# Substitutions in a Minibinder Against Mini-Ribonuclease 3

A tyrosine near the end of a helix marked the site on the target, Mini-ribonuclease 3 from Bacillota, offering both an aromatic surface for packing and polar groups for hydrogen bonds. A 65-residue minibinder faced this site with two helices.

Target sequence: MEVDSKLSNTTALAYIGDAVYELYVREYVMERGGVRVDRINRMAISFVKADAQALAARGLMEDFLTEEELRLLKRARNHTRTSKPRGSTPIDYKLATGLEALVGYLYLSGNKERCDEVIARAIRLIEEGRE

Starting binder sequence: SREEMEVLDKIFAIYATMKREMEDGARRFREGGPGAHEALERALERVAEKKKTYDEYERELKALQ

Here is the predicted structure of the unmutated complex.
């Protein structure tokens, strides 16, 4: 009951997903970025910033997500308030929040393998978008 | 340098601790029952606090580079 209540609150899911996603990105970057702090930080920011996450969310929505995952991402996007944060458009912020809610949902539900798959695909989509 | 490697070891150690605390909090949350929600919130608070230490180590490493 308590778990089901928390999993339906997309704002709380996005808060958790933000933390989980950033930890994954930091690990990914540290394995590839060498030891230079400025480079590690620039690489990490390039994956966590709202426009990058929005790009990833759009790609995931095209064909990678199950119907349940897609509904959750869209629900979180649609419930996201449009307090315009600096450096992002309202739609990019909403999409980024949708991705984070999906990550939080998968992580908290214990579906670790799927959570890892979604984050890895998001990172790849962002890298491909730079090409 | 040896100083840079020592700070880098601290960064890896604090990162590993943050990851473990998140995982423990999520596991307790999945178990449910009284205190599950609070356990997850406390884990997030501890991770946020350790992020401050992580940032200090990063500044220290940058100063050596």
């Amino acid at each position: 009951m308590e778990v089901d209540s928390k999993l339906s609150n997309t704002t709380a899911l996005a808060y958790i997903g933000d933390a989980v996603y950033e930890l994954y990105v930091r690990e990914y970057v540290m394995e590839r970025g060498g030891v230079r702090v400025d480079r590690i930080n620039r690489m990490a920011i390039s994956f966590v910033k709202a426009d990058a996450q929005a790009l990833a969310a759009r790609g995931l929505m095209e064909d990678f997500l199950t119907e349940e995952e897609l509904r959750l991402l869209k629900r979180a996007r649609n419930h996201t308030r449009t307090s315009k944060p600096r450096g992002s458009t309202p739609i990019d912020y909403k999409l980024a929040t949708g991705l984070e809610a999906l990550v939080g949902y998968l992580y908290l539900s214990g579906n670790k393998e799927r959570c890892d798959e979604v984050i890895a695909r998001a990172i790849r989509l962002i890298e491909e978008g730079r090409e | 340098s040896r100083e840079e490697m020592e700070v880098l070891d601290k960064i890896f150690a604090i990162y590993a601790t943050m990851k473990r605390e998140m995982e423990d909090g999520a596991r307790r949350f999945r178990e449910g029952g009284p205190g599950a929600h609070e356990a997850l919130e406390r884990a997030l608070e501890r991770v946020a606090e350790k992020k401050k230490t992580y940032d200090e180590y990063e500044r220290e490493l940058k100063a050596l580079q």

All structures and binding effects were computational predictions, with no experimental measurements behind them. Each variant was made from and compared with the parent sequence, meaning the best binder so far, and only substitutions that improved on it were carried forward.

## Val47Asn

Binder Val47, in helix 2, had no persistent contact with the target. The Val47Asn variant showed improved predicted binding and became the parent sequence. The asparagine only grazed target Leu23, while binder Tyr54 gained packing against target Arg26, so the benefit may have been indirect.

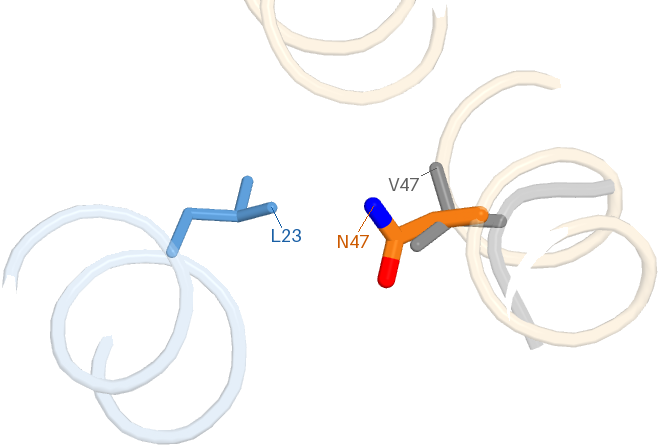
Val47Asn is shown with the old side chain in gray, the new one in orange and target Leu23 in blue. The close-ups each come from a single predicted structure, whose polar contacts are dashed; the text goes by what most predictions agree on, which may be fewer bonds.

## Phe12Asp

Binder Phe12, in helix 1, rested against target Met30. The predicted affinity of the Phe12Asp variant came out behind that of the parent sequence. Aspartate scarcely reached the methionine. Lost nonpolar packing may have mattered in this particular parent, although one comparison could not establish a general preference.

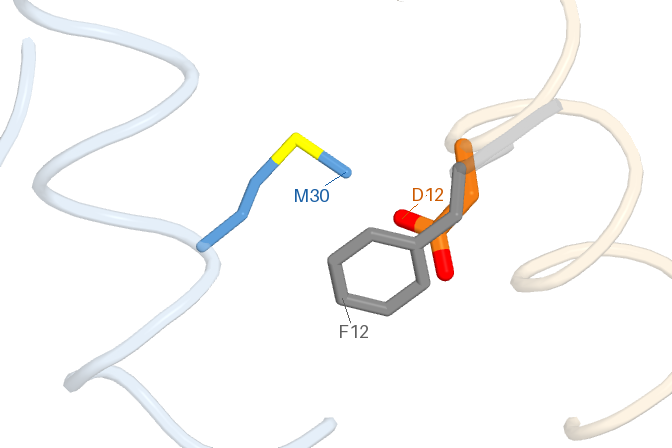
Phe12Asp is shown beside target Met30.

## Ile14Leu

Binder Ile14, in helix 1, made no lasting contact with the target. Ile14Leu improved the computed affinity and was carried forward. Leucine made no lasting contact either, but binder Ile11 now met target Met30, and binder Tyr54 exchanged its packing against target Arg26 for a hydrogen bond to target Asn41. Leucine generally suits helices better than beta-branched isoleucine and may have adjusted how the binder sat.

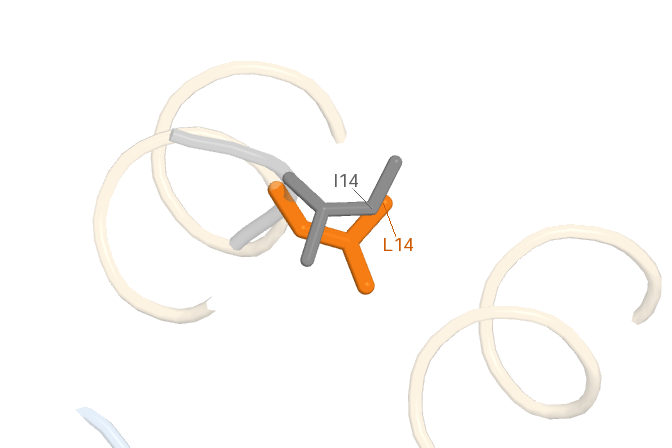
Ile14Leu is shown with no target residue close enough to be drawn.

## Glu23Ser + Leu40Met

Binder Glu23, in helix 1, touched target Lys112 and made a backbone hydrogen bond to target Tyr107, while binder Leu40, in helix 2, lay against target Leu108. Given Glu23Ser + Leu40Met, binding was expected to be about the same, and the parent sequence stood. Serine lost the lysine contact but kept the backbone bond, and methionine kept the packing, which probably preserved the fit.

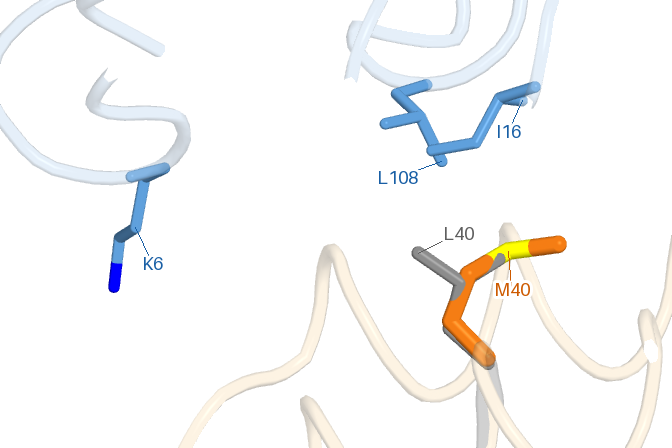
Leu40Met is shown among target Lys6, Ile16 and Leu108.

## Lys19Arg

Binder Lys19, in helix 1, lay along target Leu23 and formed a salt bridge with target Glu27. The modeled complex suggested that Lys19Arg did not appreciably change binding, so lysine stayed. Arginine preserved the salt bridge but sat near the like charge of target Lys112, apparently offering no net advantage.

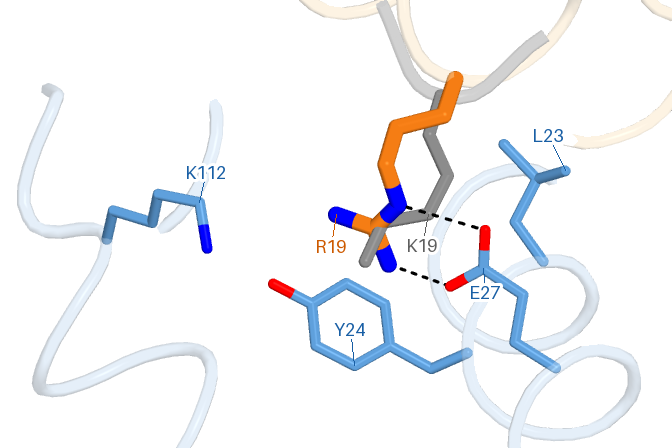
Lys19Arg is shown with target Leu23, Tyr24, Glu27 and Lys112.

## Phe29Met

Binder Phe29, in helix 1, packed against target Lys6 and Leu108. The Phe29Met variant showed greatly reduced predicted binding. Methionine retained only the lysine contact. Binder Met22 also lost target Leu23, and binder Arg30 lost its hydrogen bond to the backbone of target Tyr107. The broad, rigid ring probably seated this end of the helix in a way that a flexible chain could not.

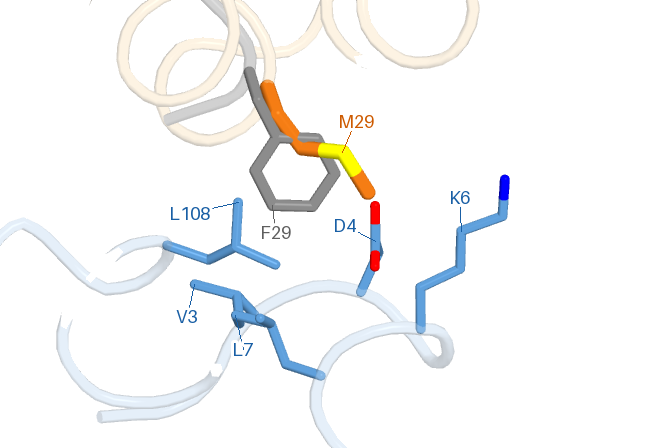
Phe29Met is shown with target Val3, Asp4, Lys6, Leu7 and Leu108.

## Glu58Leu

Binder Glu58, in helix 2, touched target Val37 and hydrogen-bonded to target Asn41. The computed affinity of the Glu58Leu variant came out roughly even with the parent sequence, which was retained. Leucine kept only the valine contact. Binder Tyr54 lost hydrogen bonds to target Arg26 and Asn41 but packed against that arginine, so nonpolar contact may have offset the polar losses.

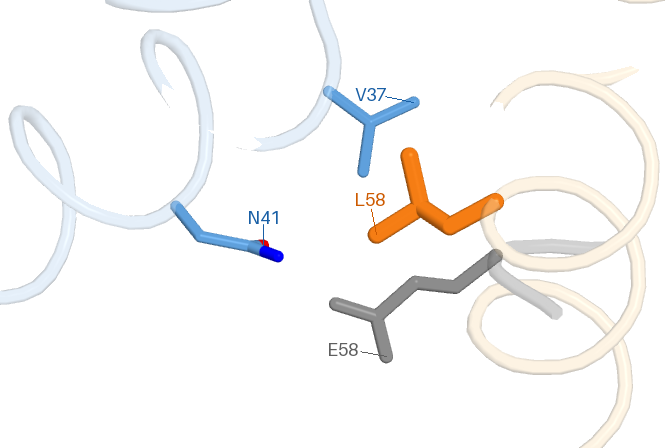
Glu58Leu is shown beside target Val37 and Asn41.

## Lys19Leu + Ala26Lys

In helix 1, binder Lys19 contacted target Leu23 and Glu27, and binder Ala26 sat against target Tyr107. Lys19Leu + Ala26Lys sharply weakened the predicted affinity. The variant could not be placed reliably on the target, leaving its contacts unknown. A long lysine might have crowded the tyrosine, but the paired change did not isolate that effect.

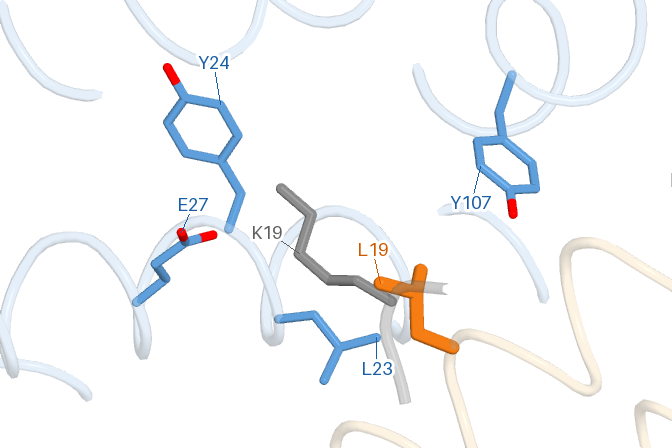
Lys19Leu is shown with target Leu23, Tyr24, Glu27 and Tyr107.

## Glu23Lys + Arg30Glu

Binder Glu23 contacted target Tyr107 and Lys112. Farther along helix 1, binder Arg30 hydrogen-bonded to the backbone of target Tyr107 and lay across target Leu108, Ser109 and Gly110. Given Glu23Lys + Arg30Glu, binding was expected to be greatly diminished.

The new lysine kept the backbone bond at position 23, but the glutamate at 30 reached only target Gly110, and binder Phe29 lost target Lys6. Exposed carbonyls at a helix's C-terminal end generally welcome arginine and disfavor an acid. This was a plausible reason, although either substitution could have contributed.

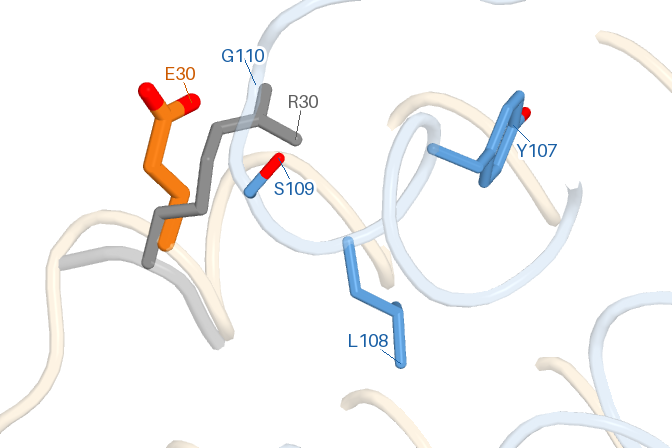
Arg30Glu is shown with target Tyr107, Leu108, Ser109 and Gly110.

## Glu23Met

Here binder Glu23, with its backbone bond to target Tyr107 and contact with target Lys112, was replaced alone. The modeling suggested that Glu23Met loosened binding greatly. No dependable bound arrangement emerged, so contacts could not explain the result. Since serine had been tolerated alongside Leu40Met, loss of charge alone seemed an insufficient reason.

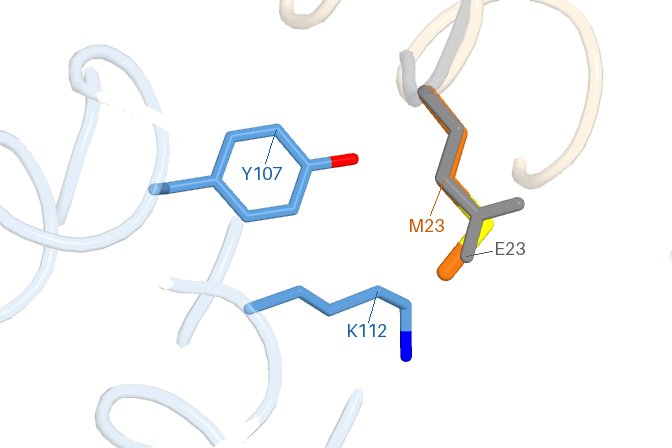
Glu23Met is overlaid on the parent's pose, beside target Tyr107 and Lys112.

## Phe12Asp in the Leu14 Background

Binder Phe12 still rested against target Met30, in a parent sequence that now included Ile14Leu. This Phe12Asp variant showed improved predicted binding and was carried forward. Aspartate again only brushed the methionine, so the contacts did not explain the reversal. The effect may have depended on the surrounding sequence or reflected variability in the predictions.

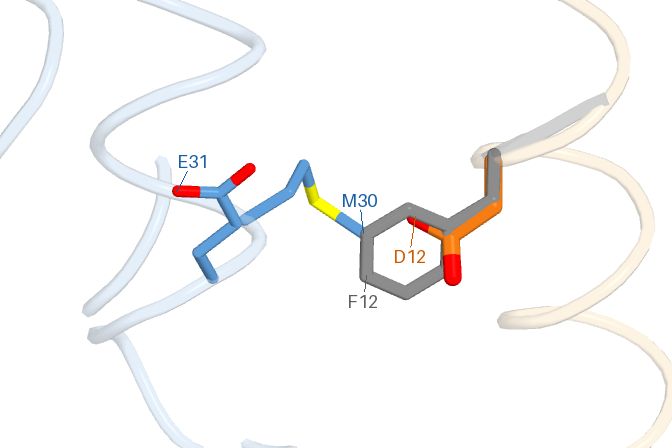
Phe12Asp is shown beside target Met30 and Glu31.

## Tyr15Leu + Glu58Leu

Binder Tyr15, in helix 1, packed against target Leu23 and Arg26, while binder Glu58 contacted target Val37 and Asn41. The predicted affinity of Tyr15Leu + Glu58Leu came out ahead, and both substitutions entered the parent sequence.

Binder Leu15 met target Arg26 and Met30, and binder Leu58 met target Val37. Elsewhere, binder Met22 gained a backbone hydrogen bond to target Tyr107 and binder Glu23 a salt bridge with target Lys112, although some contacts with target Lys6, Leu23 and Arg26 were lost. The leucines probably suited their nonpolar neighbors. Glu58Leu alone had been neutral in an earlier parent, pointing to either Tyr15Leu or the combination.

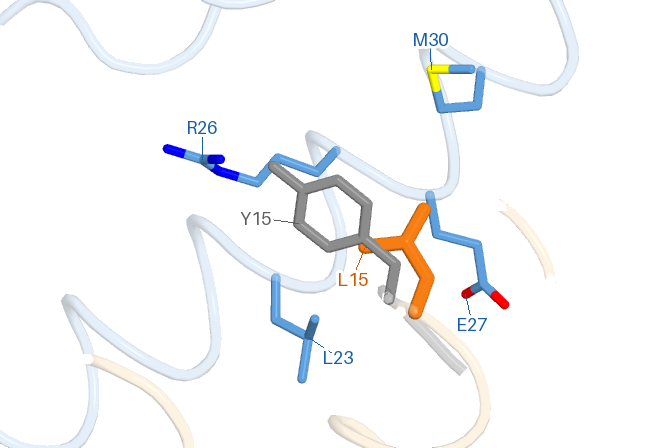
Tyr15Leu is shown with target Leu23, Arg26, Glu27 and Met30.

## Glu23Asp + Arg30Glu

Binder Glu23 now paired with target Lys112, and binder Arg30 still spanned target Tyr107 through Gly110. Glu23Asp + Arg30Glu severely weakened the computed affinity. Aspartate kept the salt bridge and backbone bond and added a hydrogen bond to target Tyr107. The glutamate at 30, however, lost the arginine's hydrogen bond and most of its packing. Both variants containing Arg30Glu had fared very poorly, which implicated it, though it was never tested alone.

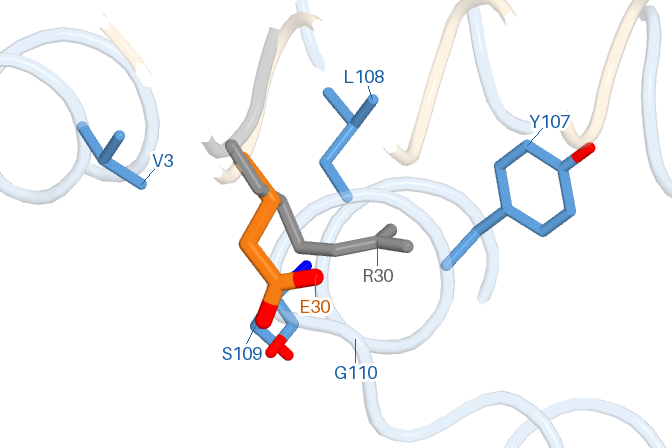
Arg30Glu is shown with target Val3, Tyr107, Leu108, Ser109 and Gly110.

## Met22Ile

Binder Met22, in helix 1, made a backbone hydrogen bond to target Tyr107. The modeled complex suggested that Met22Ile loosened binding. Isoleucine packed against the tyrosine without that bond, and binder Tyr54 lost contact with target Met30. Branching close to the backbone may have shifted the fit of the helices.

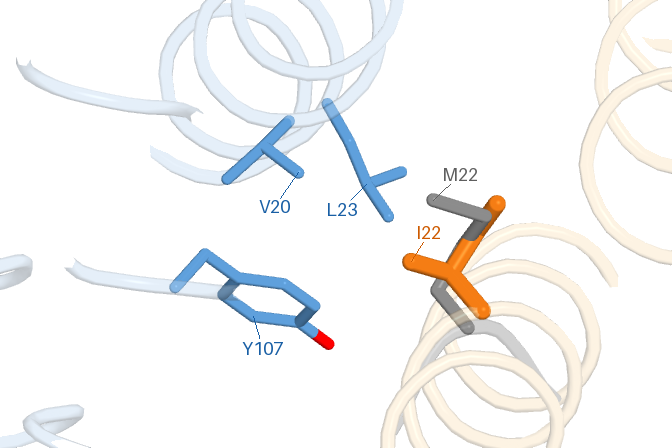
Met22Ile is shown among target Val20, Leu23 and Tyr107.

## Asp12Phe

Binder Asp12 had no stable partner on the target. The Asp12Phe variant showed essentially unchanged predicted binding, so aspartate stayed. The restored ring reached target Met30 and Glu31, while binder Met22 lost its backbone bond to target Tyr107. Across the comparisons at position 12, extra packing had brought no consistent benefit.

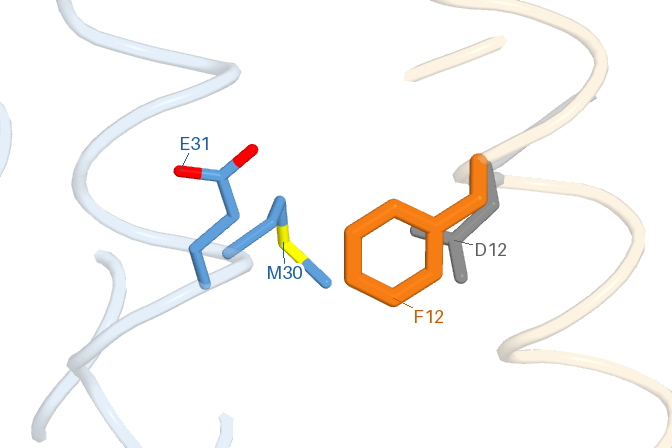
Asp12Phe is shown beside target Met30 and Glu31.

## Lys19Phe

Binder Lys19 paired with target Glu27 while lying near the positive charge of target Lys112. The predicted affinity of the Lys19Phe variant came out about even, and lysine was retained. The ring packed against target Leu23, Tyr24 and Glu27, while binder Met22 lost its bond to target Tyr107 and binder Lys51 its packing against target Arg26. New packing may have compensated for the salt bridge. This tolerance also made Ala26Lys the likelier cause of the earlier loss with Lys19Leu + Ala26Lys.

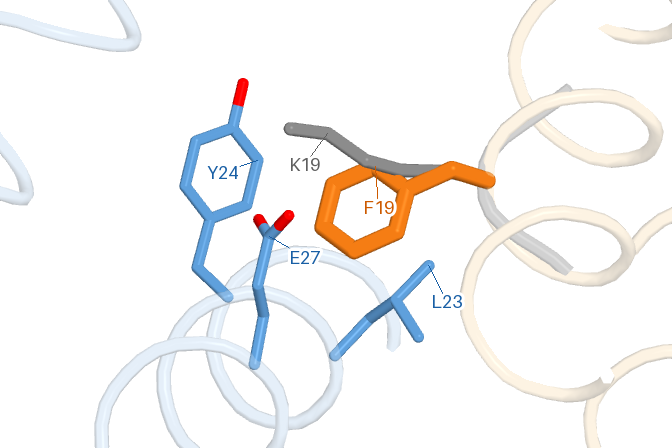
Lys19Phe is shown with target Leu23, Tyr24 and Glu27.

## Lys62Ile

Binder Lys62, late in helix 2, touched target Val37 and formed a salt bridge with target Asp38. Lys62Ile weakened the predicted affinity. Isoleucine kept the valine contact but could not pair with the aspartate, a likely source of the loss. Farther away, binder Met22 lost its bond to target Tyr107, and binder Glu23 separated from target Lys112.

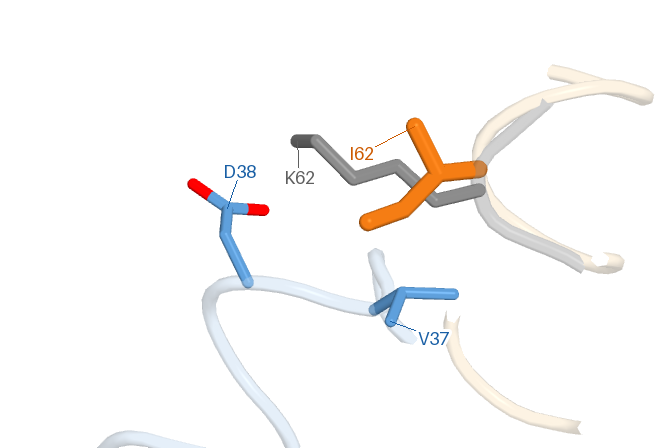
Lys62Ile is shown beside target Val37 and Asp38.

## Leu61Ser

Binder Leu61, in helix 2, also leaned against target Val37. Given Leu61Ser, binding was expected to be diminished. Serine still touched the valine but, being small and polar, probably covered it less well. Binder Glu4 and Met5 gained contacts nearby, with the glutamate approaching the like charge of target Asp38, while binder Leu15 and Glu23 lost target Met30 and Lys112, respectively.

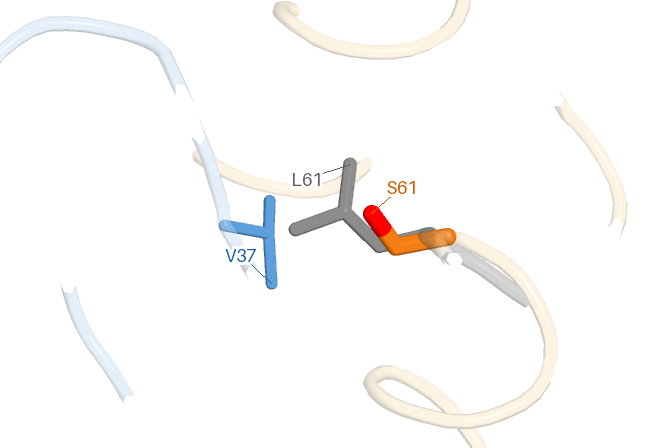
Leu61Ser is shown beside target Val37, with the old binder overlaid on the new pose.

## The Best Variant and What the Predictions Favored

The best design was the Tyr15Leu + Glu58Leu variant, which also carried Phe12Asp, Ile14Leu and Val47Asn. Its predicted binding was far better than that of the start, and its interface was modeled with confidence.

Final binder sequence: SREEMEVLDKIDALLATMKREMEDGARRFREGGPGAHEALERALERNAEKKKTYDEYLRELKALQ

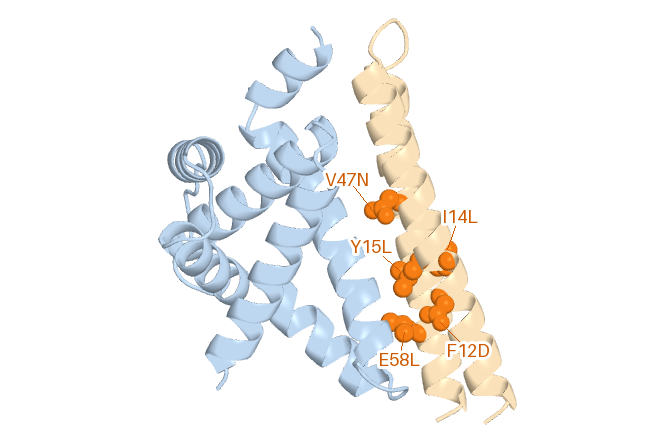
The final complex is shown with the target in pale blue, the binder in pale orange and the side chains that differ from the start as orange spheres.

Around target Tyr107 and Leu108, the predictions favored a binder with an aromatic ring at 29 and methionine over isoleucine at 22. Paired substitutions further suggested keeping a small residue at 26 and arginine at 30, and avoiding lysine and glutamate there, respectively. Binder position 23 suited glutamate, next to target Lys112, and appeared to accept serine but not methionine.

Along target Arg26, Met30 and Val37, the predictions favored nonpolar side chains: leucines at binder positions 15 and 58, taken together, and leucine over serine at 61. They also favored keeping the positive charge of binder Lys62 opposite target Asp38. Binder position 19 accepted basic or aromatic side chains, and position 12 showed no consistent preference. Binder Leu14 and Asn47 were favored despite little direct contact, so positions beside the interface deserved attention too.